# Tuning a nanobody against endoribonuclease L-PSP

Target, endoribonuclease L-PSP from Pseudomonadota: MTIDRHPDGLIGKCSAAVHGGLAYIVANAPEPGEGILDQTSGCLAELDRLLRSVGSDRTRVLQVTVYLSDIADKPRMDSIWMPWIGAEENWPQRACVGADLDPGYLIEIVATAVVGSD

Starting nanobody: QVQLQESGGGLVQAGGSLRLSCAASGTISTNYYDGWYRQAPGKQREWVAGILDDGRTTYADFVKGRFTISRDNAKNTVFLQMNSLKPEDTAVYYCNREDTGVNDDNPPWGKGTQVTVSS

A model of the two together, with the target as the first chain:
Amino acid sequence: MTIDRHPDGLIGKCSAAVHGGLAYIVANAPEPGEGILDQTSGCLAELDRLLRSVGSDRTRVLQVTVYLSDIADKPRMDSIWMPWIGAEENWPQRACVGADLDPGYLIEIVATAVVGSD
Amino acid sequence: QVQLQESGGGLVQAGGSLRLSCAASGTISTNYYDGWYRQAPGKQREWVAGILDDGRTTYADFVKGRFTISRDNAKNTVFLQMNSLKPEDTAVYYCNREDTGVNDDNPPWGKGTQVTVSS
């Protein structure tokens, strides 16, 4: 099987790669400098866009790693995440960890999702 | 480690109201997000409503203004006021807390509290 790469205008990387019915996706907050609630909302909207671009959606996410610049933001991130992810049948495996991010960015999401037909 | 215990369920007629309680004990954090969840027979658990430590609330779409989540900080207790109950609200209701501390694994689910809405 070939690897389908979605460049999305990036240099030296792509926003999504698809192989074997799985998509590997990185979603960033679209704007630096906003607070964690706004950046999480924006990051999840970007994740939605990327999922749709590969023929997936939020109900088909398998694994997520959430990187926070400050782990103390986790409850506020979750206040946006929970309405977004909804029912337990759609809850992915998830890790949430603290990490240095580019200045002004508070969140980054790495996700693996199922693509293709049900 | 925080421990959460649900209470307040029961049998109620359609259109009625119930108030659920979630008493928290153990280590108390200043950064947390408490949630109510429910599981109907034969279905997976679903998120119902949440409240941040600063009082900000969020609700699932199916609530449609019928439920209100609140918190009494003095009693370290989270409530779910359920009005205009429908038979489809019949479920075991659970509470849980997400915080920054211990790990990204869920705390163990409690036994929950049964809500039964008769037509």
């Amino acid at each position: 099987m070939t690897i389908d790469r979605h460049p999305d205008g990036l240099i030296g990387k792509c926003s999504a790669a698809v192989h074997g019915g799985l998509a590997y996706i990185v979603a960033n907050a679209p704007e630096p400098g906003e607070g964690i609630l706004d950046q999480t909302s924006g990051c999840l909207a970007e994740l939605d866009r990327l999922l749709r671009s590969v023929g997936s959606d939020r109900t088909r996410v398998l694994q997520v790693t959430v990187y926070l610049s400050d782990i103390a933001d986790k409850p506020r991130m979750d206040s946006i995440w929970m309405p977004w992810i909804g029912a337990e049948e759609n809850w992915p495996q998830r890790a949430c960890v603290g990490a240095d991010l580019d200045p002004g960015y508070l969140i980054e999401i790495v996700a693996t999702a199922v693509v293709g037909s049900d | 480690q925080v421990q959460l215990q649900e209470s307040g369920g029961g049998l109620v007629q359609a259109g009625g109201s119930l108030r659920l309680s979630c008493a928290a004990s153990g280590t108390i954090s200043t950064n947390y997000y408490d949630g109510w969840y429910r599981q109907a027979p034969g279905k997976q658990r679903e998120w119902v409503a949440g409240i941040l430590d600063d009082g900000r609330t969020t609700y699932a779409d199916f609530v449609k203004g019928r439920f209100t989540i609140s918190r009494d900080n003095a009693k370290n207790t989270v409530f779910l006021q359920m009005n205009s109950l429908k038979p489809e609200d019949t479920a075991v209701y659970y509470c849980n807390r997400e915080d920054t501390g211990v790990n990204d694994d869920n705390p163990p689910w409690g036994k929950g509290t049964q809500v039964t809405v008769s037509s």

The site centered on the target's largely helical Ile71–Pro83 stretch, extending through Glu88 and Trp91 to the Arg94–Cys96 strand. Numbering is sequential along each chain. All structures and outcomes here were computed rather than measured.

## CDR1 and CDR3 around target Lys74 and Pro75

The first design made Asn31→Ser in CDR1, where asparagine grazed target Ala72, Pro75 and Arg76. Our model suggested essentially unchanged recognition, so the starting nanobody remained the current lead. Serine hydrogen-bonded to Ala72's backbone without evident benefit.

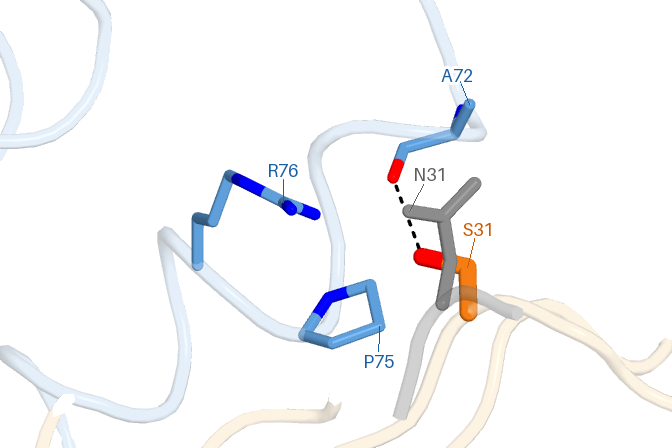
Asn31→Ser, with the old side chain gray, the new one orange, and target Ala72, Pro75 and Arg76 blue. Throughout, dashed lines are the polar contacts of just the one model drawn; the text follows the consensus of the predictions, so the two can differ.

Next came Tyr32→Val and Asp104→Asn. Tyr32 brushed target Pro75, while CDR3's Asp104 salt-bridged target Lys74 and Arg94 and hydrogen-bonded to Cys96's backbone. The pair yielded a predicted tighter binder and became the current lead. Val32 still brushed Pro75, Asn104 only hydrogen-bonded to Lys74, and binder Asn31 gained a bond to target Ala72's backbone. These contacts did not readily explain the gain.

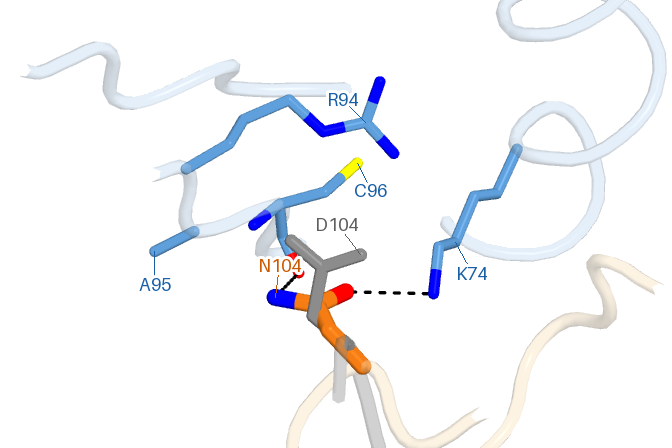
Asp104→Asn beside target Lys74, Arg94, Ala95 and Cys96.

Tyr33→Phe altered a CDR1 ring lying across target Pro75, Asp78, Ser79 and Met82: likely on par with the current lead, and not retained. Phenylalanine preserved that packing, and binder Glu98 regained a salt bridge to target Lys74. The hydroxyl appeared dispensable.

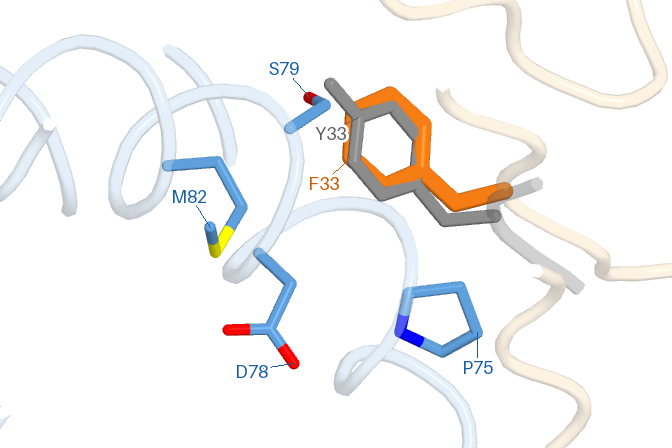
Tyr33→Phe against target Pro75, Asp78, Ser79 and Met82.

Thr58→Lys and Thr100→Ile replaced a CDR2 threonine skimming target Ser79 and Pro83 and a CDR3 threonine resting on target Ala72 and Pro75. This variant was predicted to perform far worse. Lys58 reached target Ile80, while Ile100 traded Pro75 for target Ile71. Either the charge or the added bulk could have been responsible.

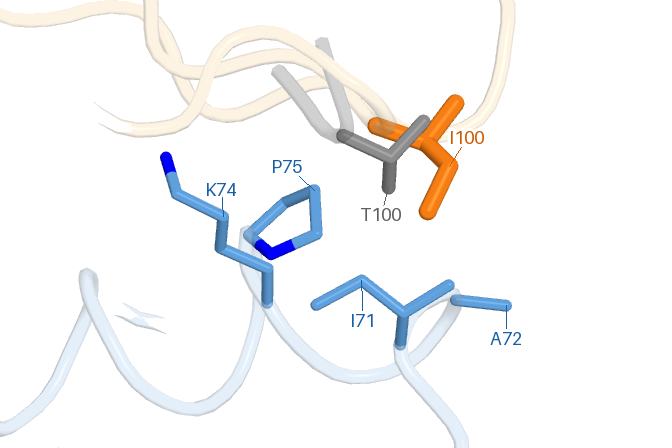
Thr100→Ile near target Ile71, Ala72, Lys74 and Pro75.

Tyr33→Gln and Arg56→Ala changed the ring over the target helix and a CDR2 contact with target Leu37. The variant was dropped, with far weaker binding expected. It could not be placed reliably, leaving no contacts to interpret.

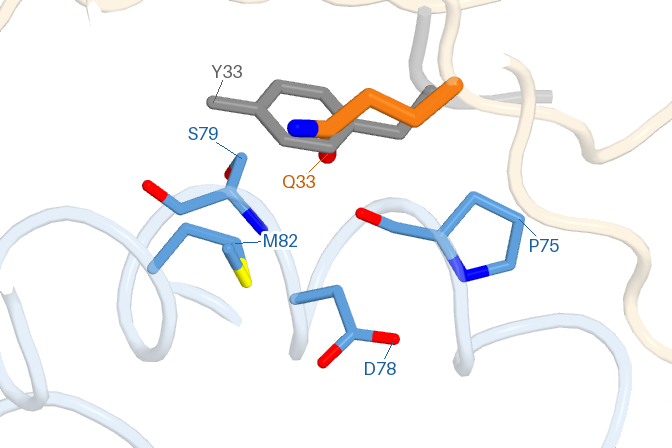
Tyr33→Gln with target Pro75, Asp78, Ser79 and Met82.

## The target's Arg94 strand and Asp78 patch

Asn104→Glu replaced an amide hydrogen-bonded to target Lys74. Our model suggested enhanced recognition, making this the current lead. Glu104 salt-bridged target Lys74 and Arg94 and hydrogen-bonded to Cys96's backbone. Binder Glu98 also paired with Lys74, though Tyr33 left target Met82. A long acidic side chain probably suited the two basic partners.

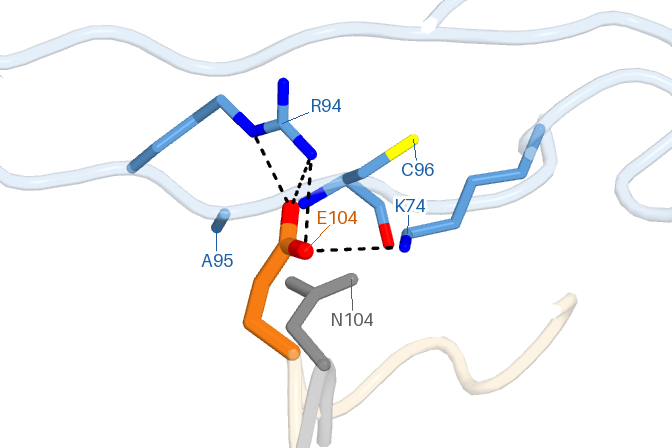
Asn104→Glu beside target Lys74, Arg94, Ala95 and Cys96.

Tyr33→Met and Thr100→Val changed residues that together covered target Ala72, Pro75, Asp78 and Ser79. Applied to the current lead, they yielded a much looser predicted binder. Val100 kept threonine's contacts, but Met33 lost Pro75, and CDR3 lost contacts with target Lys74 and Ile71. The flat ring may have helped seat both loops.

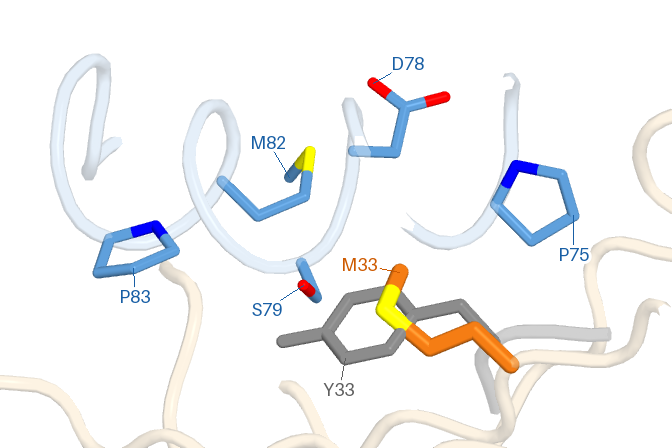
Tyr33→Met against target Pro75, Asp78, Ser79, Met82 and Pro83.

Glu98→Met came with Thr100→Asp. Glu98 had salt-bridged target Lys74 while sitting close to the like-charged Asp78; Thr100 lay on target Ala72 and Pro75. The prediction: likely a better binder, and the new current lead. Met98 nestled against target Asp78 and Met82, and Asp100 kept threonine's contacts. Binder Tyr33 recovered Met82, Gly101 gained a backbone hydrogen bond to Lys74, and Glu104 settled against target Cys96. Exchanging repulsion for nonpolar packing plausibly helped, although neither substitution was tested alone.

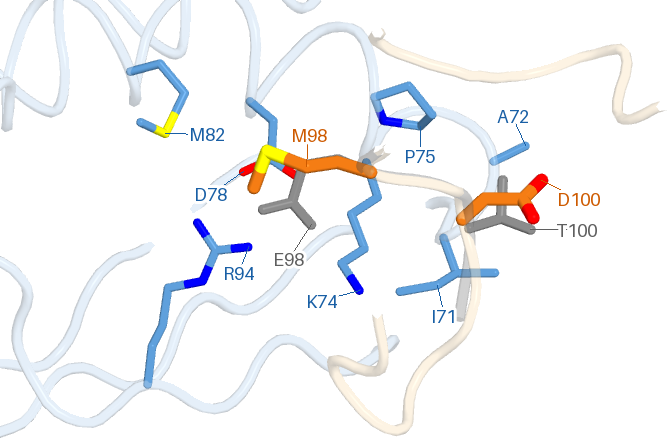
Glu98→Met and Thr100→Asp among target Ala72, Lys74, Pro75, Asp78 and Met82.

## CDR2 and CDR3 along the helix

Asp53→Glu and Asp100→Glu lengthened two acids, one paired with target Arg76 and the other touching target Ala72 and Pro75. The variant performed worse in the model. Glu100 kept its contacts, but binder positions 53 and 54 both lost their Arg76 salt bridges, and Glu104 packed less against the target strand. The shorter acids may have fitted better.

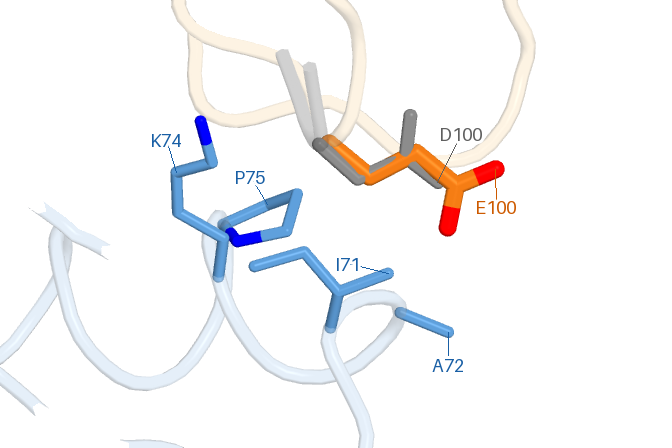
Asp100→Glu near target Ile71, Ala72, Lys74 and Pro75.

Thr58→Asn and Asp99→Gly changed light contacts, the former with target Ser79 and Pro83, the latter with target Lys74 and Pro75. This variant was dropped for poorer predicted binding. Asn58 bonded to Ser79's backbone and leaned on Pro83, but binder Asp100 lost its packing and Gly101 its hydrogen bond. Glycine may have made CDR3 too flexible.

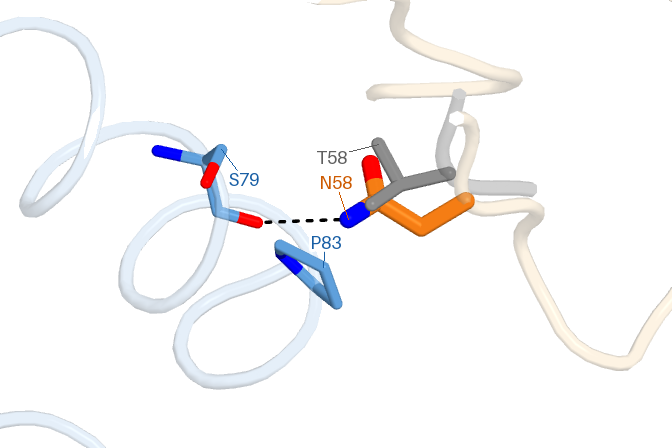
Thr58→Asn beside target Ser79 and Pro83.

Asp99→Phe and Asp100→Glu replaced neighbors facing target Ala72, Lys74 and Pro75. Our model suggested that they hindered recognition. Phe99 made little contact, Glu100 shifted from Pro75 to target Ile71, and binder Val102 lost Ile71. The larger residues perhaps displaced the loop.

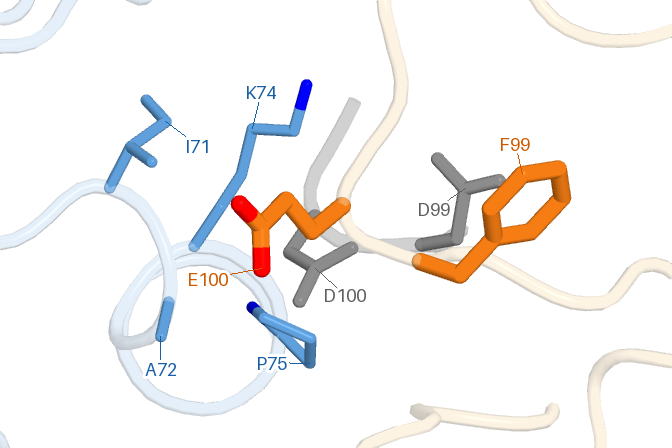
Asp99→Phe and Asp100→Glu near target Ile71, Ala72, Lys74 and Pro75.

Asp54→Asn and Arg56→Phe altered a salt bridge to target Arg76 and a contact with target Leu37. They yielded a binder predicted to match the current lead, which stayed. Asn54 had no stable partner, while Phe56 covered Leu37 and target Ser79, possibly compensating.

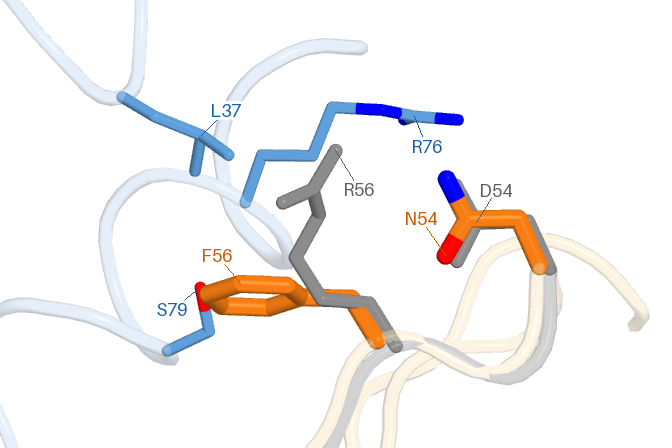
Asp54→Asn and Arg56→Phe with target Leu37, Arg76 and Ser79.

Arg56→Glu revisited the Leu37 contact, alongside Gly101→Thr, where the binder backbone bonded to target Lys74. The computed verdict: likely on par, so neither was kept. Glu56 disengaged and binder Glu104 lost its packing against target Cys96, but Thr101 preserved the backbone bond. Touching Leu37 seemed optional.

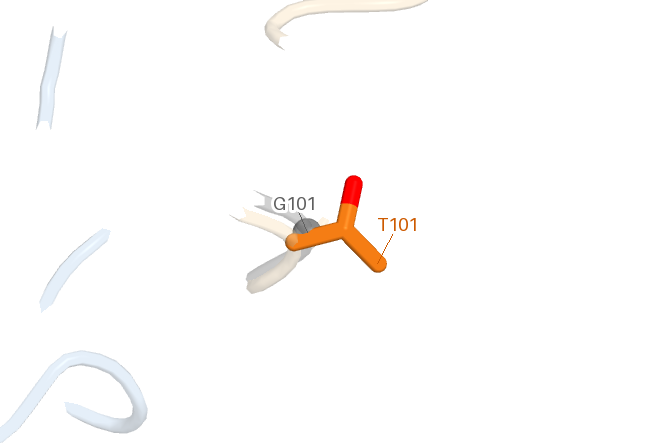
Gly101→Thr, with no target residue close enough to be drawn.

## CDR1 over the helix face

Tyr33→Ser shortened the side chain spanning target Pro75, Asp78, Ser79 and Met82. Against the target, this variant was predicted to perform far worse, and no dependable binding geometry emerged. Since phenylalanine had been tolerated, this lone substitution pointed to the ring as the important feature.

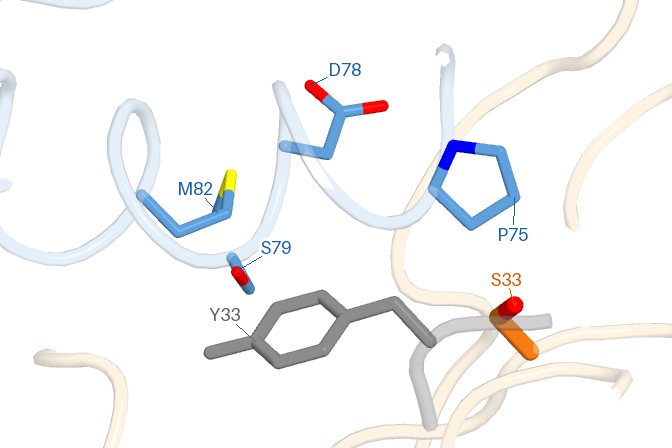
Tyr33→Ser with target Pro75, Asp78, Ser79 and Met82.

Tyr33→Asn replaced the same ring, together with Asn31→Asp, where asparagine touched target Pro75 and hydrogen-bonded to Arg76 and Ala72's backbone. The variant was dropped, with much weaker modelled binding. Its placement was uncertain; ring loss was a plausible cause, though Asp31 may have contributed.

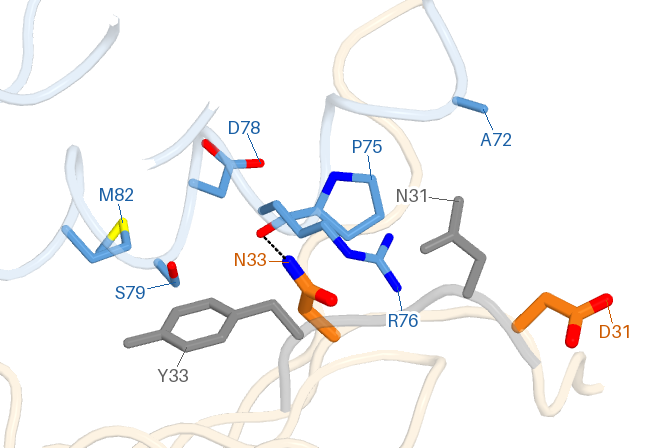
Asn31→Asp and Tyr33→Asn with target Ala72, Pro75, Arg76, Asp78, Ser79 and Met82.

Tyr33→His and Asp99→Glu changed that helix contact and a glancing one with target Lys74 and Pro75. Our model suggested severely hindered recognition and gave no trustworthy pose. Histidine may have been too small and polar, but its effect was not isolated.

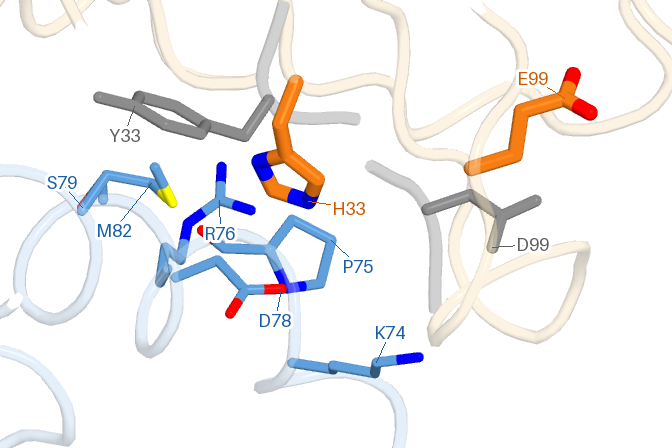
Tyr33→His and Asp99→Glu, laid onto the earlier design's pose, near target Lys74, Pro75, Asp78 and Met82.

## The CDR3 and CDR2 flanks

Met98→Tyr and Glu104→Gly changed the residue against target Asp78 and Met82 and the acid bridging target Lys74 and Arg94. They yielded a far looser predicted binder. Tyr98 kept methionine's partners, but Gly104 held no contact, and binder Gly101 lost its Lys74 bond. Losing the acidic anchor seemed the likelier cause.

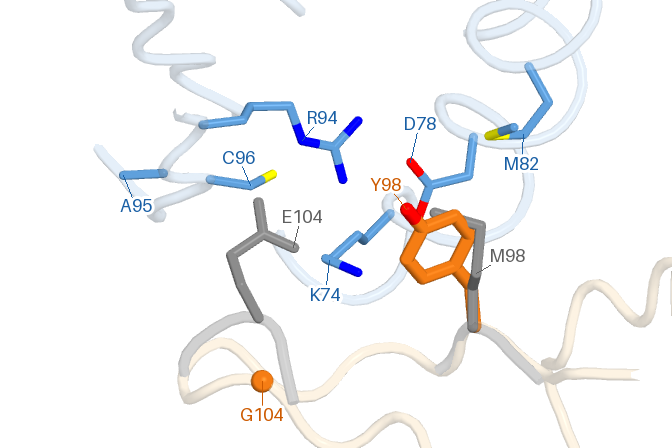
Met98→Tyr and Glu104→Gly among target Lys74, Asp78, Met82, Arg94 and Cys96.

Asp54→Asn and Thr58→Leu replaced a salt-bridge partner of target Arg76 and the threonine skimming target Ser79 and Pro83. The prediction: likely a poorer binder. Leu58 rested on Ser79, but Asn54 disengaged and binder Asn31 lost its Arg76 hydrogen bond. Because Asn54 had been tolerated alongside Phe56, the lost salt bridge was probably not the whole explanation.

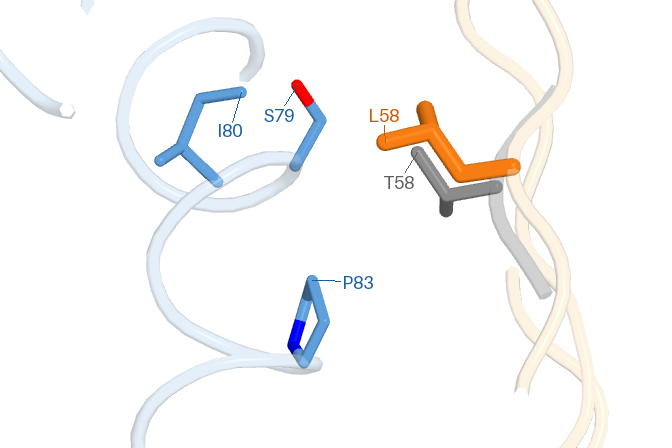
Thr58→Leu beside target Ser79, Ile80 and Pro83.

## The whole interface

The best design carried Tyr32→Val, Glu98→Met, Thr100→Asp and Asp104→Glu, the last by way of asparagine. It was predicted to bind far better than the start, with a confidently modelled interface.

Its sequence: QVQLQESGGGLVQAGGSLRLSCAASGTISTNVYDGWYRQAPGKQREWVAGILDDGRTTYADFVKGRFTISRDNAKNTVFLQMNSLKPEDTAVYYCNRMDDGVNEDNPPWGKGTQVTVSS

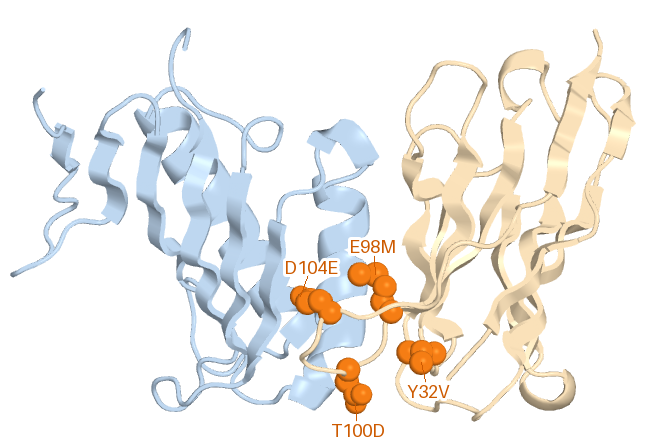
The final complex, target pale blue and binder pale orange, with side chains differing from the start as orange spheres.

The predictions favored tyrosine or phenylalanine at binder position 33, lying across the target helix, and glutamate at 104, reaching target Lys74, Arg94 and the Cys96 backbone. They also favored nonpolar Met98 beside target Asp78 and Met82, in combination with a short Asp100. Binder Asn31, Asp53 and Asp54 held target Arg76, while positions 31, 56 and 101 tolerated some change. Framework contacts, including Arg45 with target Glu88 and Trp47 with target Met82 and Pro83, were never varied.

The clearest thing to avoid was a small, polar or flexible replacement at 33. Designs with glycine at 104, any tested substitution at 58 or 99, or isoleucine, valine or glutamate at 100 also fared worse in the predictions, although each carried a second substitution that could share the blame.